Recognition of a YokE-like PH domain by a helical minibinder

A bulky tryptophan sits among leucines and a valine in a loop of the target, a YokE-like PH domain-containing protein from an Abditibacteriaceae bacterium. The binder is a 65-residue miniprotein. All structures and effects on binding here come from prediction, and none has been measured.

Target sequence: MEETQVLIFPVFPHVIKTHLSGVMLTFLDDKLVWEIGDSRREITYAEIAWIELEAPLWRTGVNLFSTLSIFRAKRGYFAVGQAPIRLSWQHYNAQEQAEIIKILRTQAPQAQYNDLALAAFRHWF

Starting binder: DPNFTQQEGNDLRISAIVVAVYRRKAVEAGGGSKAARAHRQVARMAMNVLEANPKLLKAYERLVQ

This is the structural model for those sequences.
């Protein structure tokens, strides 16, 4: 369903909650909001310049820990003074991962991606 | 994804894309180069995750054949 040419993404707000960490991810019509407890971060889709899937941390071949990072500047999150939004990718199921990818590609078409993120976007089932 | 936990599904999907991407990078860098060897090592690490779980390895083999 999420692999169709028409994702059901014009309905905002679209909320994805992970029960594992209590993170709430909210897609509004102009921005993405990341919240946990009292902490809140926002990034407008127009600000998004770079999206990368980081190489996972290996633990004796048992668990993969991977992070999808959303940056205001290509590789330059140090210089702009605002932290990127980082998603613990393993906390989302396949459907949620597909939703996140499709919304970002649709709302932030100017964003560039590293090779690993592109592969994930091409082959997400 | 019939009998996979969320963790197993993520391990399969993430490992599969790491293998594909880094094997391609190794080819692009040239077979004997230092960069190619480093890329193959990253792909090998992802394969180790798949090989540690027969269920994941079997699913991965279906994906690539």
């Amino acid at each position: 369903m999420e692999e169709t040419q028409v994702l059901i993404f014009p309905v905002f707000p679209h909320v994805i909650k992970t029960h594992l960490s209590g993170v709430m991810l909210t897609f509004l019509d102009d921005k993405l909001v990341w919240e946990i407890g009292d902490s809140r971060r926002e990034i407008t889709y127009a600000e998004i310049a770079w999206i990368e899937l980081e190489a996972p941390l290996w633990r004796t071949g048992v668990n993969l820990f991977s992070t999808l990072s959303i940056f205001r500047a290509k590789r330059g999150y140090f210089a702009v003074g605002q932290a990127p939004i980082r998603l613990s990718w393993q906390h989302y199921n396949a459907q949620e991962q597909a939703e996140i990818i499709k919304i970002l590609r649709t709302q932030a078409p100017q964003a560039q991606y590293n090779d690993l993120a592109l592969a994930a976007f091409r082959h997400w089932f | 994804d019939p009998n996979f936990t969320q963790q197993e599904g993520n391990d399969l999907r993430i490992s599969a894309i790491v293998v594909a991407v880094y094997r391609r990078k190794a080819v692009e860098a040239g077979g004997g180069s230092k960069a190619a060897r480093a890329h193959r090592q990253v792909a090998r690490m992802a394969m180790n995750v798949l090989e540690a779980n027969p269920k994941l390895l079997k699913a991965y083999e279906r994906l690539v054949q």

That tryptophan is the target's Trp58, in the loop that also carries Leu57 and Leu64. Each mutant is made from, and compared with, the current lead, initially the starting binder. Edited residues always belong to the binder, and the partners they contact belong to the target.

Gln6Tyr, in the binder's first helix, is predicted to be unfavorable for binding. An aromatic ring replaces an amide, but neither the starting binder nor the mutant docks convincingly, so no contact explains the decline.

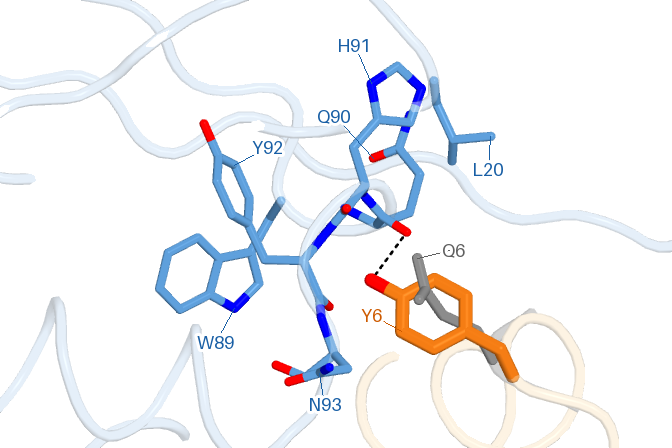
Gln6Tyr near target Gln90, His91, Tyr92 and Asn93, with the old side chain gray, the new one orange and target residues blue. Throughout, dashed lines are the polar contacts of just the one model drawn; the description keeps to bonds found in a majority of the models.

The thing to know about Lys25Asn is that it weakens the predicted interaction. It removes a positive charge farther along the same helix. Again there is no reliable pose, before or after, to supply a reason.

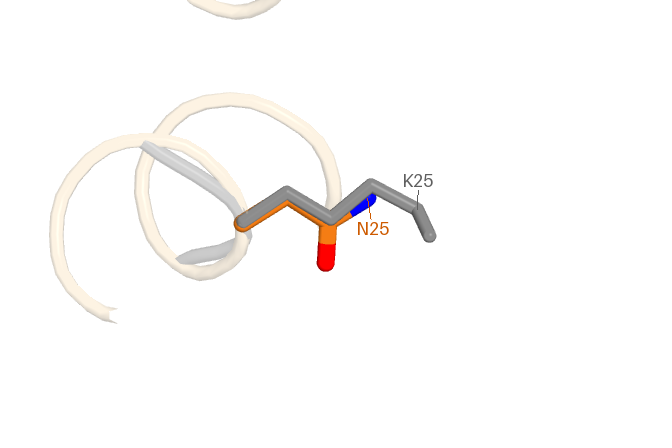
Lys25Asn, with the old binder laid onto the new pose and no target residue close enough to draw.

As a result of Asp11Asn, predicted affinity increases. The binder now settles into a defined pose, with Asn11 lying against the target's Leu64 and hydrogen-bonding to its backbone. An amide can donate a hydrogen bond where a carboxylate cannot, and it probably costs less to bury beside a leucine. This mutant becomes the current lead.

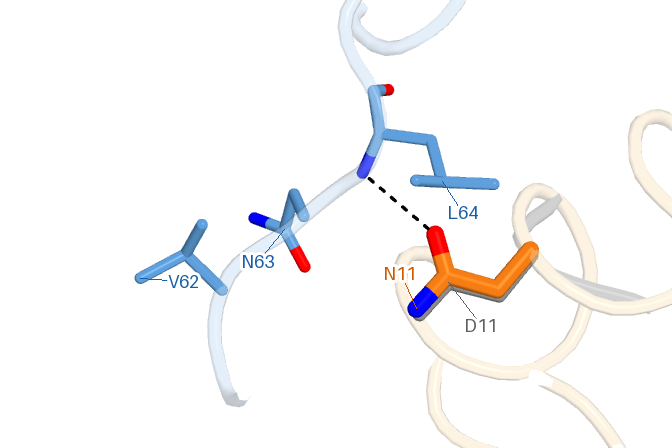
Asp11Asn beside target Val62, Asn63 and Leu64.

Introduced into this binder, Arg13Tyr/Ala52Lys is a setback for modelled binding. Arg13 had rested on the target's Ala94 and Trp124 and hydrogen-bonded to Gln97, while Ala52, in the second helix, had no consistent partner. The pose becomes uncertain. Losing the arginine's long polar reach is a plausible cause, though the new lysine may contribute.

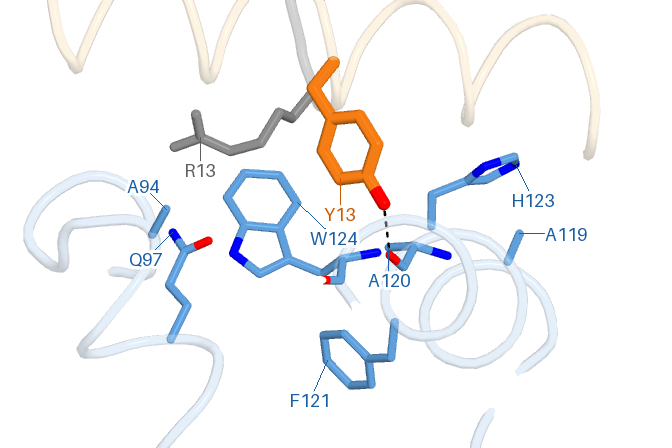
Arg13Tyr near target Ala94, Gln97 and Trp124.

Ile17Val is computed to be roughly binding-neutral. Valine touches the same target residues as isoleucine: Leu116, Ala119, Ala120 and His123. The extra carbon seems dispensable on this largely nonpolar patch. The current lead is unchanged.

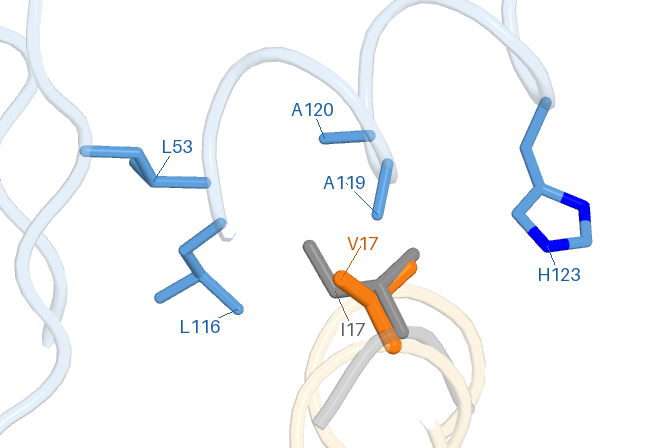
Ile17Val against target Leu116, Ala119, Ala120 and His123.

Per the model, Gln6Asn/Arg13Asp/Ser15Phe probably lowers affinity sharply. Gln6 had hydrogen-bonded to the backbone of the target's Gln90 and His91, and Ser15 had only grazed Leu64. The mutant shortens the first, enlarges the second and reverses the charge of Arg13, the partner of Gln97. No dependable pose survives, and the blame cannot be apportioned.

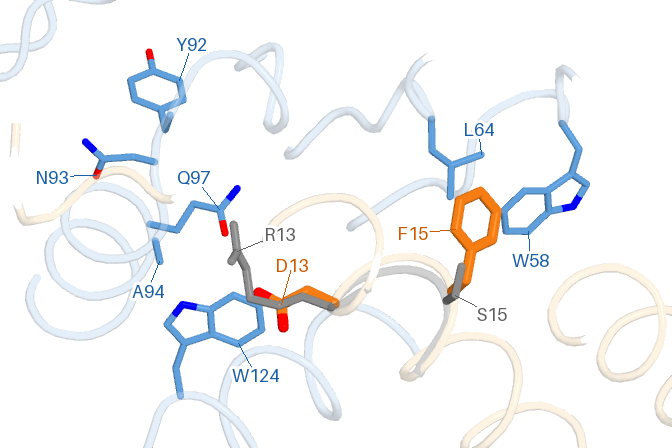
Arg13Asp and Ser15Phe, laid onto the earlier pose, near target Trp58, Leu64, Ala94 and Gln97.

For Asn10Tyr/Lys25His, the prediction is unfavorable. Asn10 had hydrogen-bonded to the target's Gln97 and Leu64 backbone. Tyr10 instead bonds to the Ser66 backbone and lies against Leu64, Phe65, Trp89 and Gln90. His25 reaches the target's Asp115, but with a hydrogen bond in place of the lysine's salt bridge. Elsewhere, binder Val18 gains Pro56, while Asn11 stops resting on Leu64. The added packing apparently fails to repay what is lost.

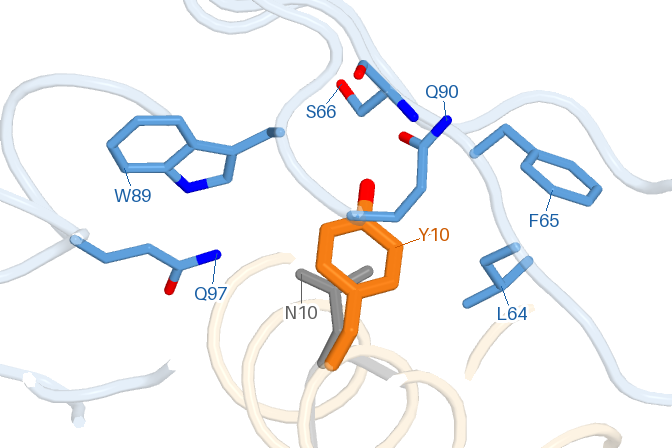
Asn10Tyr among target Leu64, Phe65, Ser66, Trp89 and Gln90.

Arg13His/Ile14Leu weakens the modelled interaction and leaves the pose in doubt. Histidine may be too short to reach Gln97 as arginine did, and leucine branches differently from the isoleucine that sat against Leu64. Either could matter.

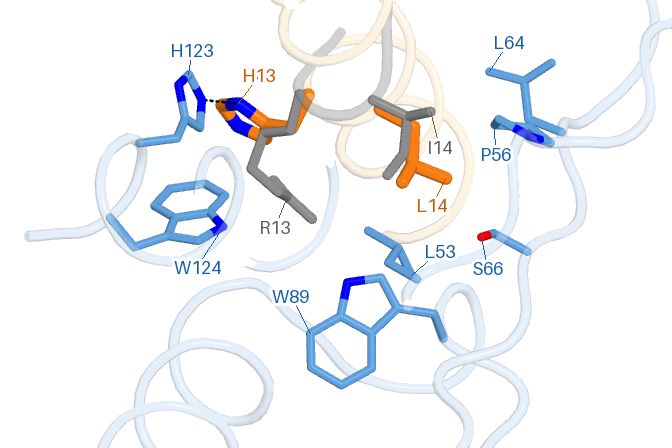
Arg13His and Ile14Leu near target Leu53, Leu64, Trp89 and Trp124.

With Asn10Glu/Ile17Leu, expected affinity decreases steeply, and the binder no longer docks with confidence. Glutamate puts a charge where Asn10 bonded to Gln97 and the Leu64 backbone, and it cannot donate hydrogen bonds. Leucine also gives up the branching next to the backbone that isoleucine and valine share, so the charge need not be the sole cause.

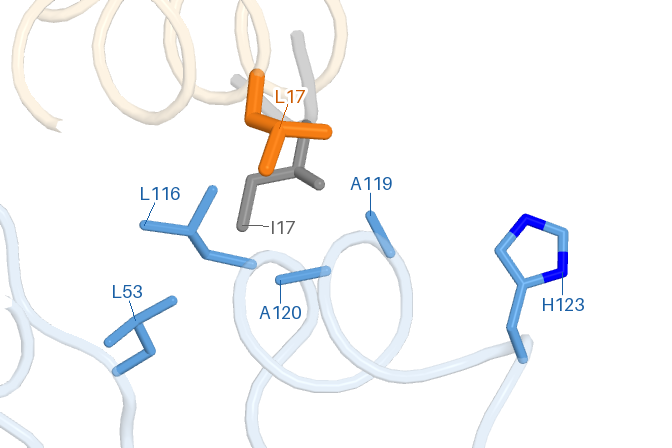
Ile17Leu near target Leu116, Ala119, Ala120 and His123.

Val21Tyr/Lys25Gly is a severe setback for predicted binding. Val21 had leaned on the target's Asp115 and Leu116, and Lys25 had paired with Asp115. The ring may crowd this spot, while glycine forfeits the salt bridge and tends to loosen a helix. The mutant has no trustworthy pose.

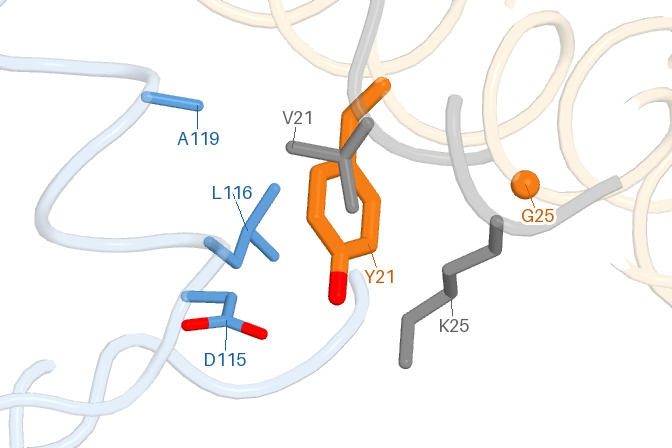
Val21Tyr and Lys25Gly near target Asp115, Leu116 and Ala119.

Gln6Tyr/Ile14Met is a predicted gain for binding. Tyr6 gives up the glutamine's backbone bonds but spreads over the target's His19, His91, Tyr92 and Asn93, hydrogen-bonding to the last. Flexible Met14 reaches Leu53 and Trp89, where isoleucine touched Leu64. Binder Gln7 picks up Gln90, and Asn11 shifts its packing from Leu64 to Asn63, adding a hydrogen bond. Gln6Tyr alone hurt the starting binder, so its value may depend on Asn11 or Met14, or the methionine may supply the gain. Both edits enter the current lead.

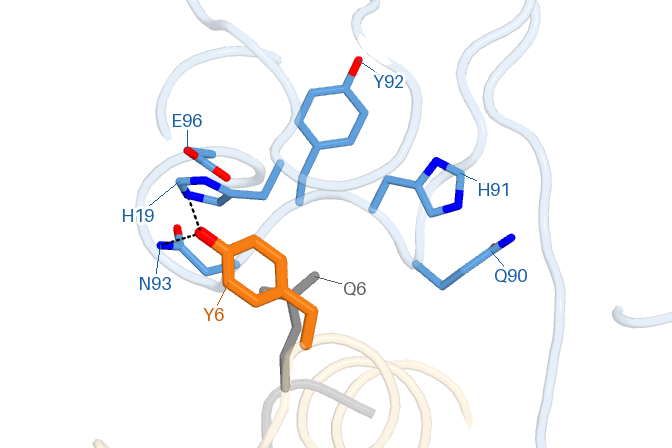
Gln6Tyr beside target His19, His91, Tyr92 and Asn93.

According to the model, Tyr6Phe/Val21Ile/Tyr22His probably lowers affinity a great deal. Phenylalanine lacks the hydroxyl that presumably bonded to Asn93, and the other two edits reshape side chains that both rested on Leu116. With no credible pose remaining, these effects cannot be separated.

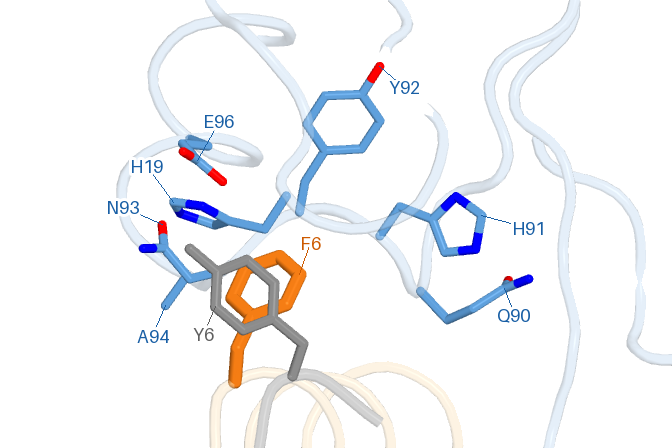
Tyr6Phe, laid onto the earlier pose, near target His19, His91, Tyr92 and Asn93.

Met14Trp/Ile17Ser is strongly unfavorable in the prediction, and the pose is lost. Tryptophan may be too bulky for the space methionine occupied by Leu53 and Trp89. Serine offers little nonpolar surface to Leu116, Ala120 and Trp124, which Ile17 had covered.

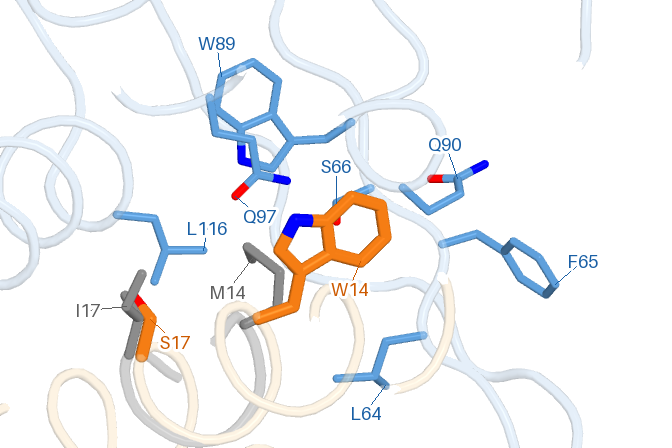
Met14Trp and Ile17Ser, laid onto the earlier pose, near target Leu64, Trp89 and Leu116.

What matters about Val21Leu/Val42Lys is that it strengthens the predicted interaction. Leu21 reaches both Asp115 and Leu116, whereas valine in the current lead touched only Leu116. Lys42, in the second helix, brushes Leu57 where valine had no stable contact. Binder Asn10 gains a hydrogen bond to Ser66 and Met14 gains Leu64, though Val49 leaves Val62 and Leu64. Leucine's reach and helix-forming tendency may help, but neither edit is tested alone. Both are carried forward.

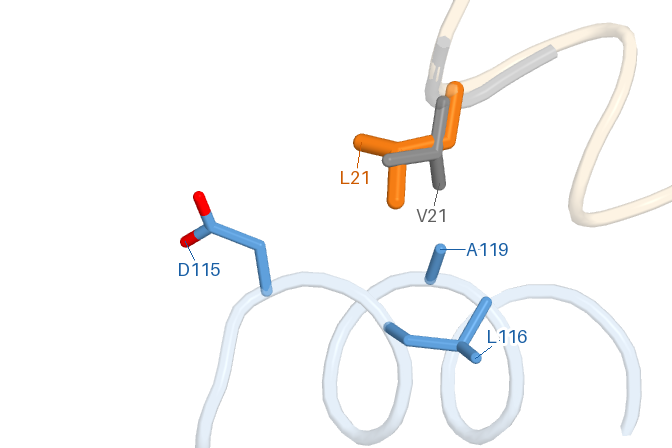
Val21Leu beside target Asp115, Leu116 and Ala119.

As a result of Gln7Ser/Leu21Phe, computed affinity falls markedly. Gln7 had lain against Asn63 and Gln90 and bonded to the Leu64 backbone, but serine scarcely reaches Asn63. Phe21 keeps the leucine's partners. Binder Asn10, Arg13 and Met14 lose Ser66, Trp124 and Leu116, respectively, suggesting that the helix shifts when one anchor is shortened and another enlarged.

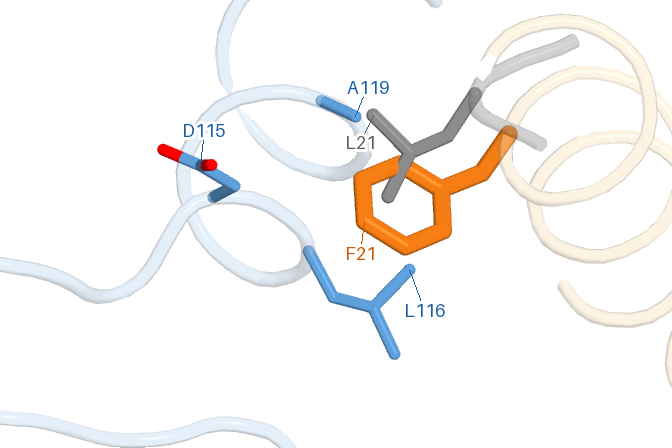
Leu21Phe beside target Asp115, Leu116 and Ala119.

Introduced together, Ile17Val/Val18Ile/Ala38Arg is an improvement for predicted binding. Val17 retains Ala119 and Ala120 but releases His123 and Trp124. Ile18 keeps Leu116 and adds Leu57, linking a target helix to the hydrophobic loop. Position 38 has no lasting contact either way. Binder Asn10 loses its bond to the Leu64 backbone, and Arg13 leaves Trp124. Since Ile17Val was about neutral earlier, Ile18 is a plausible contributor, though an indirect effect of Arg38 remains possible. All three edits are kept.

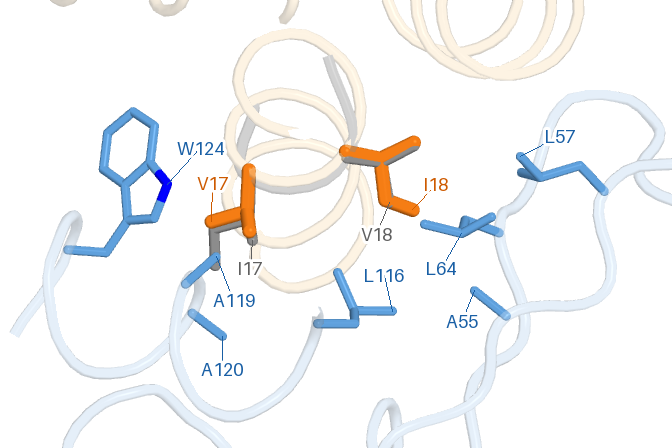
Ile17Val and Val18Ile near target Leu57, Leu116, Ala119 and Ala120.

This mutant is the best design overall, with a confidently modelled interface and predicted binding far better than at the start. It carries Gln6Tyr/Asp11Asn/Ile14Met/Ile17Val/Val18Ile/Val21Leu/Ala38Arg/Val42Lys.

Final binder: DPNFTYQEGNNLRMSAVIVALYRRKAVEAGGGSKAARRHRQKARMAMNVLEANPKLLKAYERLVQ

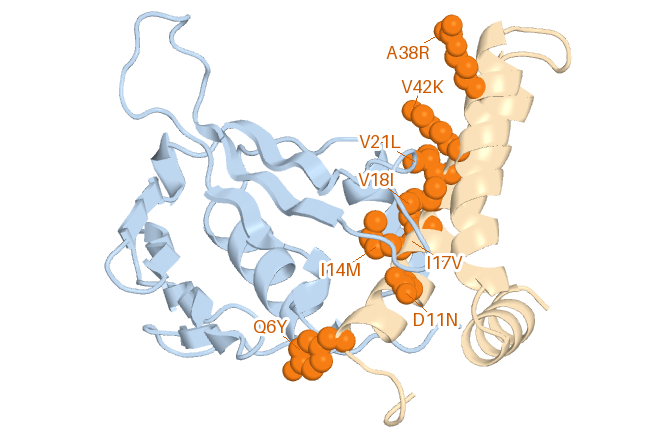
The final complex, with the target pale blue, the binder pale orange and side chains that differ from the start as orange spheres.

The predictions favor a binder whose first helix runs from polar contacts to a hydrophobic middle and on to a salt bridge. At the polar end, binder Tyr6 covers the target's His91, Tyr92 and Asn93. Neutral amides at 7 and 11 bond to the Leu64 backbone, another at 10 bonds to Ser66 and Gln97, and Arg13 also reaches Gln97. In the middle, the favored side chains are nonpolar and moderate in size: methionine at 14 for Leu53, Leu64 and Leu116, valine or isoleucine at 17 for Ala119 and Ala120, isoleucine at 18 for Leu57 and Leu116, and leucine at 21 for Leu116. Lys25 pairs with Asp115. From the second helix, Lys42, Met45 and Ala52 lie along the target loop at Leu57, Trp58 and Val62.

The clearest predicted liability is aspartate at binder position 11. Other warnings come mostly from combined edits and are less certain: the predictions disfavor glutamate at 10, aromatic rings at 10, 14 or 21, serine at 7 or 17, and replacing Arg13 or Lys25.